# Nanobody mutations against a HotDog ACOT-type domain-containing protein

This site on a HotDog ACOT-type domain-containing protein posed a mixed chemical problem. Built mostly from loops, it set prolines and other nonpolar residues among charged side chains and exposed backbone, so a binder had to cover greasy surface without stranding polar groups. All structures and binding outcomes here were computed, not measured.

Target sequence: MDLKNMGEPKIKIVAMPRDTNPAGNIFGGWILAQIDKAGAVAAREVAPIRVVTISFKEVIFKEPVFVGDLVSCYAKIIGVGKTSIRVKVDVIVQRLNEDNKVVKIPVTSAEVTYVSVDRAGNKRVIDEDLKKLCGF

Starting nanobody: QVKLQQSGGGLVQPGGSLRLSCAASESISKFIQYGWYRQAPGNQRELVATINSRDITYYADSVKGRFTISRDNAKNTVYLQMNNLEPGDTAVYYCNLQKGSKSGKAYSYWGQGTQVTVSS

Folding the sequences together gives this model.
């Protein structure tokens, strides 16, 4: 993972004690919720009215997340169909290491699929001009 | 390998107090999160209290105002002061300390557990 070229995160949030599991780590479901939010924000570049989450794919939990970690979710569109948007989300945490220096650690990645919908929730064909602006 | 030695539990009447201690085999100043969990028979382990390296605390709703977590870096010890104890506080209490390695990889260490029994 190339941390230098990720741009600005779509979500940046501190993990809180209320979201821990019995092993003392942040619950994976909480992390998935942040991934979904980040992916939806990115998908709005080509689906500005509304999106609906369809699926998560290839979810990889690489490292545990601790209470107090600063969680950053980076989301990038990787494919655009007629009404669908595929988004790659990478989750990086900032944590103090044993020398009291802040380090960045990749902890989770996923691909999320969204569908573009109108205000009524019906599928909406994605604007060709918006596709071109995003390189599709 | 960090070892955590717990002490201070026991039998107490409702309304009483106990102080749990968790002594580490190395300096606790290098850890980023310090916590107490408890497990009653038939239940999953649950979070009781945490304190971080900036002394920001968190308490489960069931213990707010009655329990106080603290740490003493000079003694390499984490404490849980438990006041006004109730039968529902009966459980095995575990301390948990978490640190990042030099690369930031997560390490978590658990004490052996200490029984707290509040007689009804």

Numbering is sequential along each chain, not by an antibody scheme. Each mutant was compared with the parent sequence, the best design up to that point, and its mutations were carried forward only where stated.

## A106S

The A106S mutant was predicted to underperform the parent sequence. In the binder's CDR3, Ala106 had rested against target Pro64 and Phe66. Serine added a hydroxyl, but the mutant could not be placed reliably, so no contacts explained the loss.

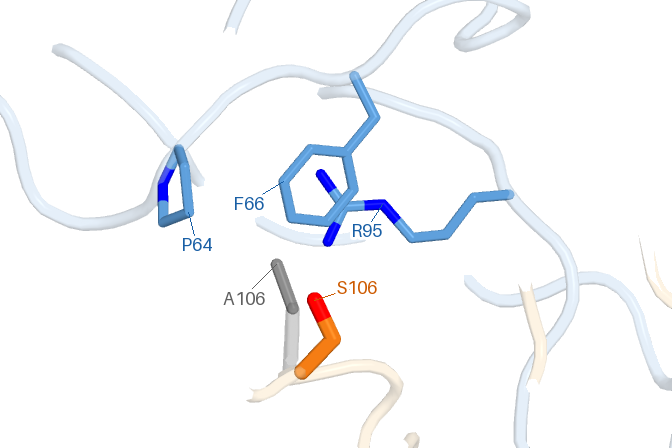
A106S, with the old side chain gray, the new one orange, and target Pro64, Phe66 and Arg95 blue. Here and below, any dashes link polar atoms that lie close in one sampled model; the text goes by what most predictions agree on, which may be fewer bonds.

## S101I/G104K

With S101I/G104K, predicted affinity was greatly lowered. Both CDR3 residues had hydrogen-bonded through their backbones, Ser101 to target Glu98 and Gly104 to target Arg95. No dependable binding mode emerged; the larger side chains may have disturbed the loop's shape.

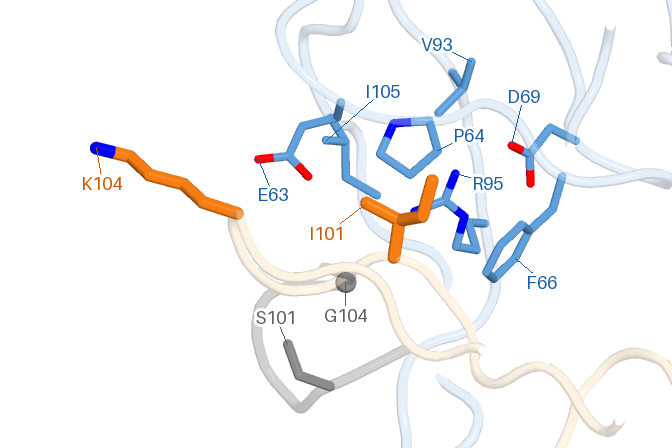
S101I/G104K laid onto the parent's pose, with target residues including Glu63, Phe66 and Arg95.

## Y58A/G104D

The computed effect of Y58A/G104D was strongly unfavorable for binding. Alanine removed the CDR2 ring that had covered target Pro17 and Arg18, while aspartate replaced the flexible CDR3 glycine. The complex was uncertain, and either mutation could have been responsible.

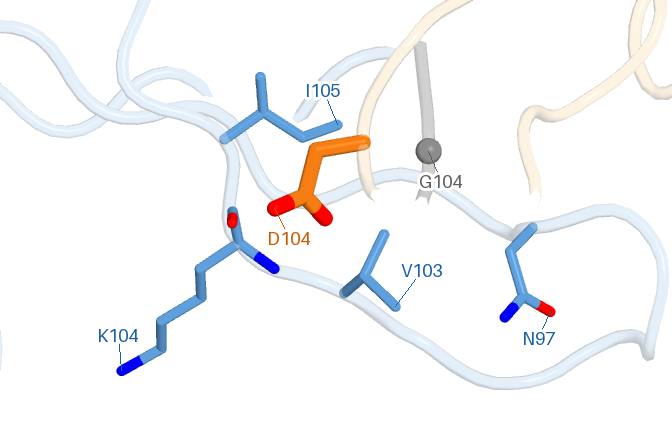
G104D laid onto the parent's pose, near target Asn97, Val103, Lys104 and Ile105.

## I32S/K99T/G100M

What I32S/K99T/G100M did to predicted binding was reduce it sharply. CDR1 Ile32 had lain against target Phe66, Arg95 and Leu96. In CDR3, Lys99 had grazed target Phe66, and Gly100 had paired backbones with target Glu98. Without a trustworthy model of the mutant complex, the cause stayed open.

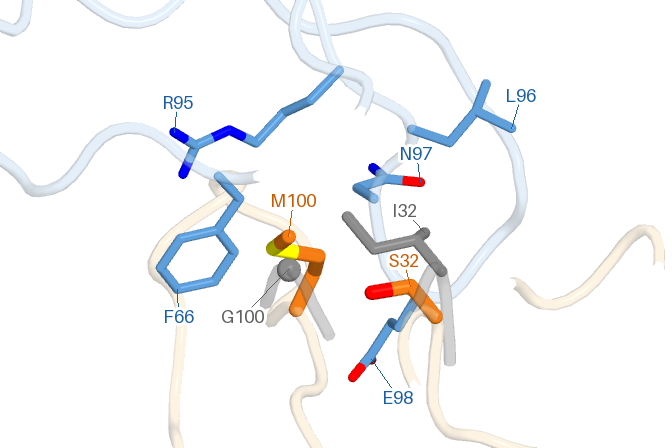
G100M and I32S beside target Phe66 and Arg95 through Glu98.

## G100T/A106S/S108Q

Under G100T/A106S/S108Q, predicted affinity moved upward, and this CDR3 mutant became the parent sequence. Binder Thr100 kept the backbone pairing with target Glu98, hydrogen-bonded to target Arg95 and leaned on target Asn97. Binder Ser106 stayed against target Pro64 and Phe66 while adding hydrogen bonds to target Glu63 and Arg95. Binder Gln108, replacing an unengaged serine, bonded to target Asn25 and the backbone of target Ala23.

Elsewhere, binder Lys102 gained a salt bridge with target Asp99, and binder Gly104 released target Arg95. Since A106S alone had hurt, its hydroxyl probably depended on the accompanying mutations to be useful.

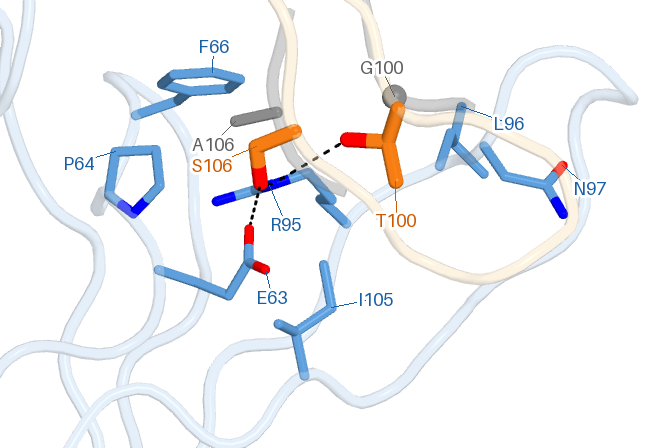
G100T and A106S among target residues including Glu63, Pro64, Phe66 and Arg95.

## K105S

The K105S mutant was predicted to bind far less strongly than the parent sequence. CDR3 Lys105 had formed a salt bridge with target Glu63, whereas serine made no lasting contact. A short, neutral side chain presumably offered little to this acidic spot.

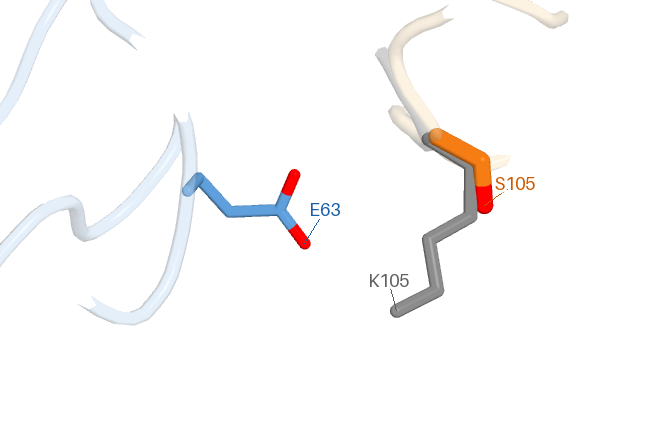
K105S beside target Glu63.

## I32S/N52Y

I32S/N52Y outperformed the parent sequence in the predictions, and both mutations were kept. CDR2 Asn52 had lacked a stable partner, but tyrosine spread over target Pro17, Val67 and Gly68, and binder Thr50 also reached that proline. In CDR1, serine gave up isoleucine's packing against target Arg95 and Leu96. A broad ring on a nonpolar patch plausibly outweighed that loss, though neither mutation was tested alone.

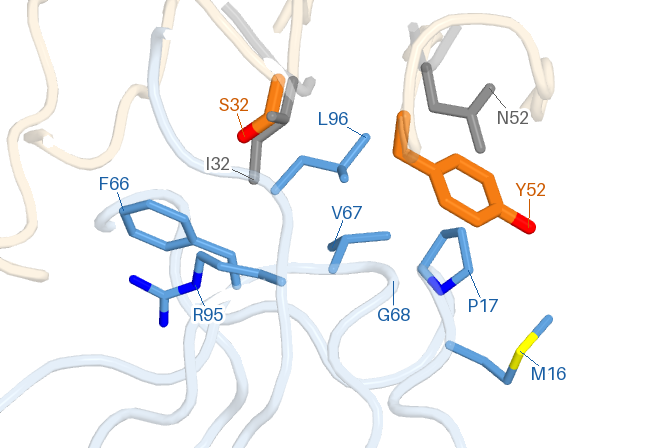
I32S/N52Y with target residues including Pro17, Val67, Gly68 and Leu96.

## S101N

S101N lowered the modelled affinity. At this CDR3 position, serine and asparagine both only brushed target Asn97 and Glu98, so the contacts did not explain the decline.

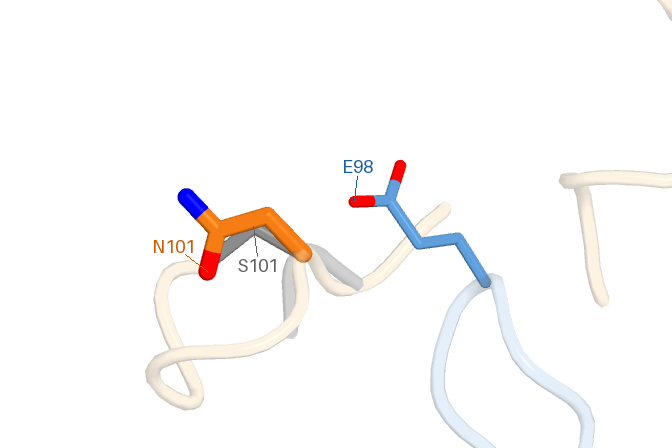
S101N beside target Glu98.

## K30R/R54N/Y107K

K30R/R54N/Y107K was highly unfavorable for predicted binding. CDR1 Lys30 had lain along target Glu98, CDR2 Arg54 had rested on target Leu96, and CDR3 Tyr107 had skimmed target Phe66. The mutant found no convincing placement, leaving each mutation's share unknown.

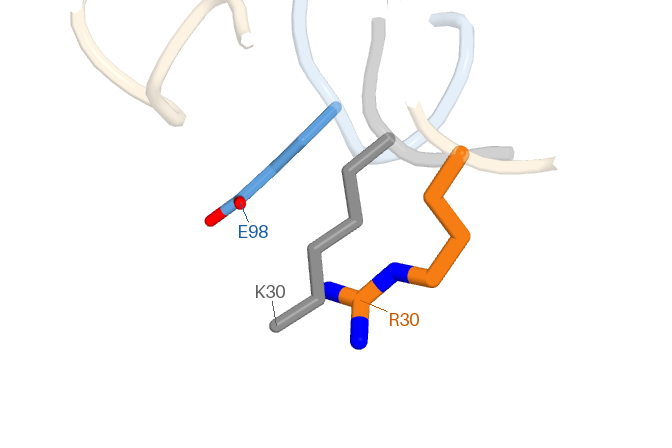
K30R beside target Glu98.

## S32N/G104S/S106D

S32N/G104S/S106D reduced computed binding substantially. Binder Ser32 and Gly104 had made only glancing contacts, but Ser106 had bonded to target Glu63 and Arg95. None of the replacements held a steady contact, the nanobody shifted, and its Gln98 and Thr100 lost their packing. Repulsion between the new aspartate and target Glu63 may have contributed.

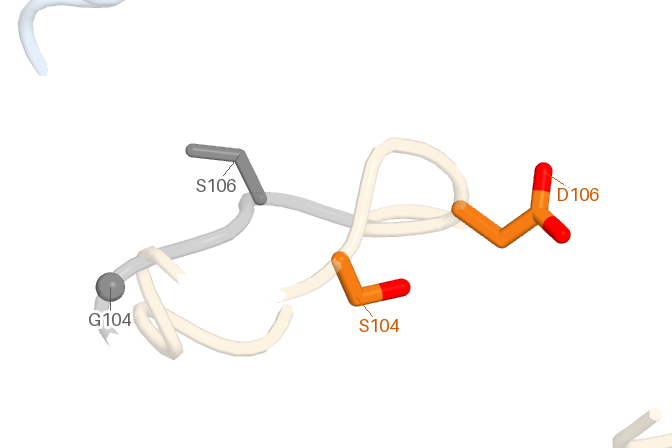
S106D and G104S, with the old binder laid onto the new pose and no target residue close enough to draw.

## T100R

Under T100R, predicted affinity moved steeply downward. CDR3 Thr100 had hydrogen-bonded to target Arg95; arginine instead brought a second positive charge close to it. The backbone pairing with target Glu98 passed to binder Ser101, and binder Gln98 lost target Gly24 and Phe66. Charge repulsion, perhaps with crowding, was the likely cause.

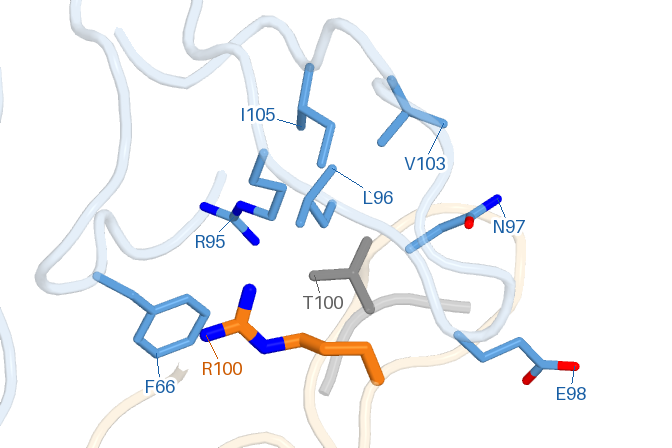
T100R among target residues including Phe66, Arg95, Asn97 and Glu98.

## Q33K/T100V/Q108E

The Q33K/T100V/Q108E mutant was expected to bind much less strongly than the parent sequence. CDR1 Lys33 lost glutamine's contact with target Val67, and CDR3 Glu108 lost the bond to the backbone of target Ala23. Binder Val100 preserved threonine's packing but had no hydroxyl for target Arg95. The whole nanobody also shifted, so the damage may have been shared.

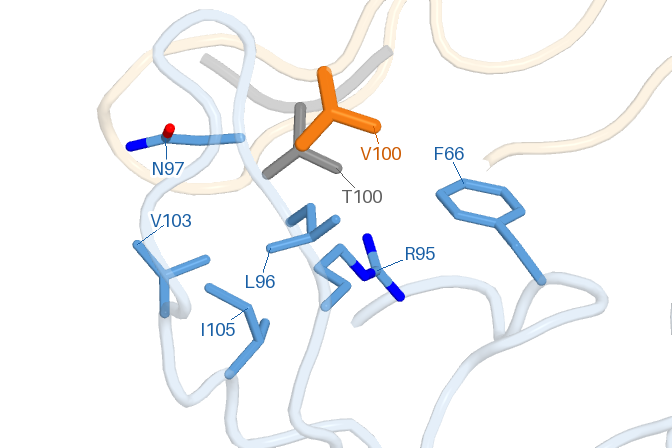
T100V among target residues including Phe66, Arg95 and Asn97.

## Y52V/S101K

Y52V/S101K underperformed the parent sequence by a wide predicted margin. In CDR2, valine reached only target Gly68, giving up target Pro17 and Val67. Binder Lys101 stayed as peripheral as serine, while binder Gln98 and Thr100 each lost a hydrogen bond. The result fitted a need for a large side chain at binder position 52, without isolating it.

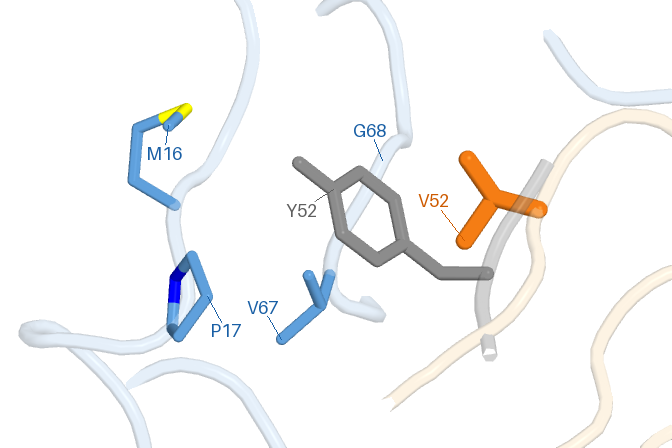
Y52V with target Met16, Pro17, Val67 and Gly68.

## T50W/K105Y/Q108S

With T50W/K105Y/Q108S, computed affinity was much lower. CDR2 Trp50 kept target Pro17 and added target Val67, but binder Tyr105 exchanged the salt bridge to target Glu63 for simple packing, and binder Ser108 let go of target Ala23. Binder Thr100 and Ser106 also lost a hydrogen bond apiece. The added nonpolar contact apparently did not repay these polar losses.

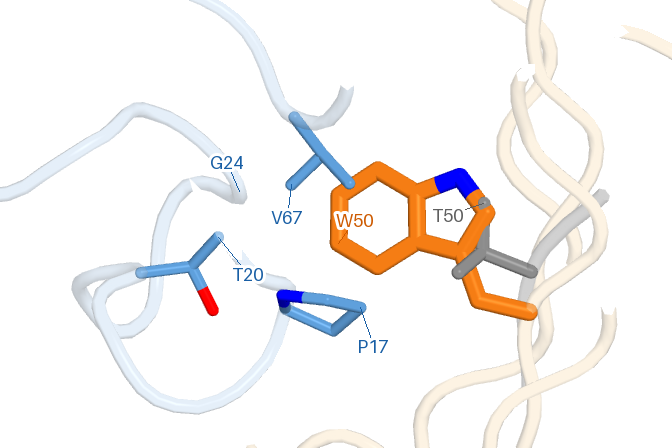
T50W with target Pro17, Thr20, Gly24 and Val67.

## Y52F/G104P/S106G

The predicted effect of Y52F/G104P/S106G was very unfavorable for binding. The binder lost the Tyr52 hydroxyl and the Ser106 side chain that had bonded to target Glu63 and Arg95, while proline may have constrained CDR3. No reliable complex was obtained to distinguish these possibilities.

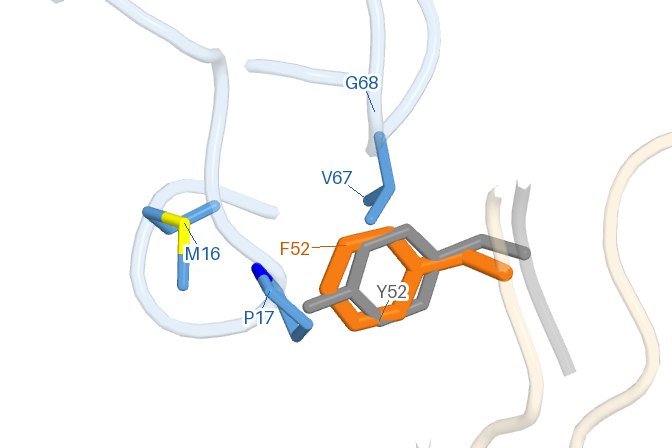
Y52F with target Met16, Pro17, Val67 and Gly68.

## Q33N

What Q33N did to predicted binding was improve it, and the mutation joined the parent sequence. CDR1 Gln33 had simply rested on target Val67. Asparagine, one methylene shorter, hydrogen-bonded to that residue's backbone, suggesting a better-placed amide. Binder Gln98 also gained a bond to target Asn25. The salt bridge from binder Lys105 to target Glu63 disappeared, so that pairing was evidently not essential in every background.

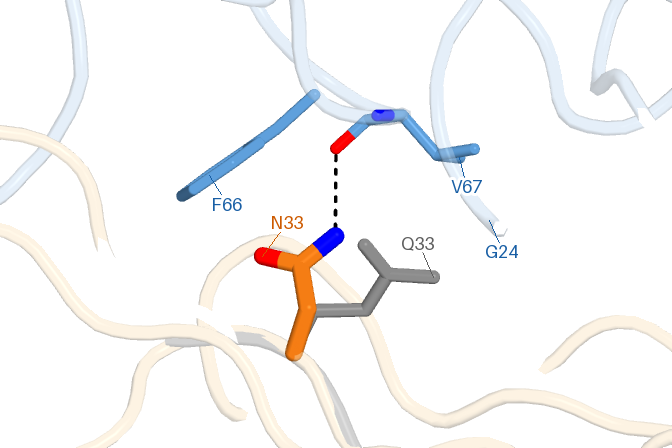
Q33N with target Gly24, Phe66 and Val67.

## S53A/T100N/S101R

Under S53A/T100N/S101R, modelled affinity moved downward. Binder Asn100 retained threonine's packing but bonded to the backbone of target Leu96 instead of to target Arg95. CDR2 Ala53 lost a faint contact with target Gly68, and binder Arg101 remained marginal. The changed bonding partner may have mattered, as may the packing lost by binder Arg54.

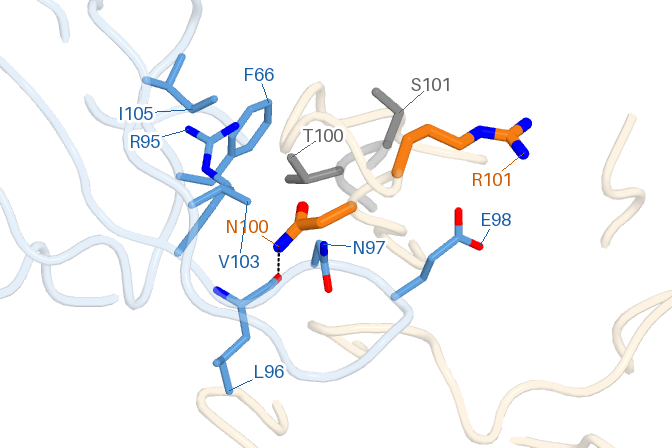
T100N and S101R near target residues including Arg95, Leu96, Asn97 and Glu98.

## T50S/Y58H/Q108Y

The T50S/Y58H/Q108Y mutant was predicted to bind less strongly than the parent sequence. CDR2 His58 still met target Pro17, but binder Ser50 and Leu47 no longer did. CDR3 Tyr108 traded the hydrogen bond to target Ala23 for contact with target Pro64. Although the binder's Lys105 salt bridge returned, a looser hold on the target's Pro17 to Asn25 loop probably counted for more.

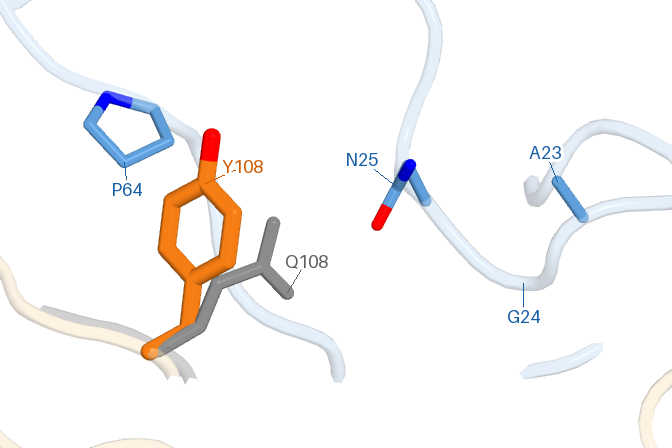
Q108Y with target Ala23, Gly24, Asn25 and Pro64.

## I32S/Q33N/N52Y/G100T/A106S/S108Q

The best design carried these six mutations. It was predicted to bind far better than the starting nanobody, through a confidently modelled interface.

Final sequence: QVKLQQSGGGLVQPGGSLRLSCAASESISKFSNYGWYRQAPGNQRELVATIYSRDITYYADSVKGRFTISRDNAKNTVYLQMNNLEPGDTAVYYCNLQKTSKSGKSYQYWGQGTQVTVSS

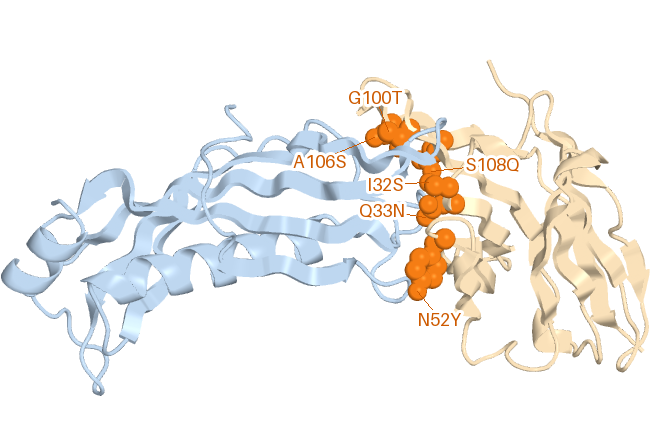
The final complex, with the target pale blue, the binder pale orange and side chains that differ from the start as orange spheres.

## What the predictions favored

The predictions favored small hydroxyl-bearing residues in CDR3: Thr100 against target Arg95, together with Ser106 between target Glu63 and Arg95. They favored amides facing target backbone, with binder Asn33, Gln98 and Gln108 bonding to target Val67, Gly24 and Ala23, respectively. The nonpolar patch around target Pro17 suited a broad ring, binder Tyr52, supported by binder Leu47 and Tyr58. Framework Tyr37, Gln44, Arg45 and Trp110 held target Pro22 to Gly24, while binder Lys30, Arg54 and Lys102 met target Leu96 to Asn100.

In the binder, single mutations argued against arginine at 100, asparagine at 101, serine at 105, and serine at 106 without its companion mutations. Less certainly, because they came in combinations, the predictions also disfavored replacing Gly104, shrinking Tyr52, or placing acidic side chains at 106 or 108.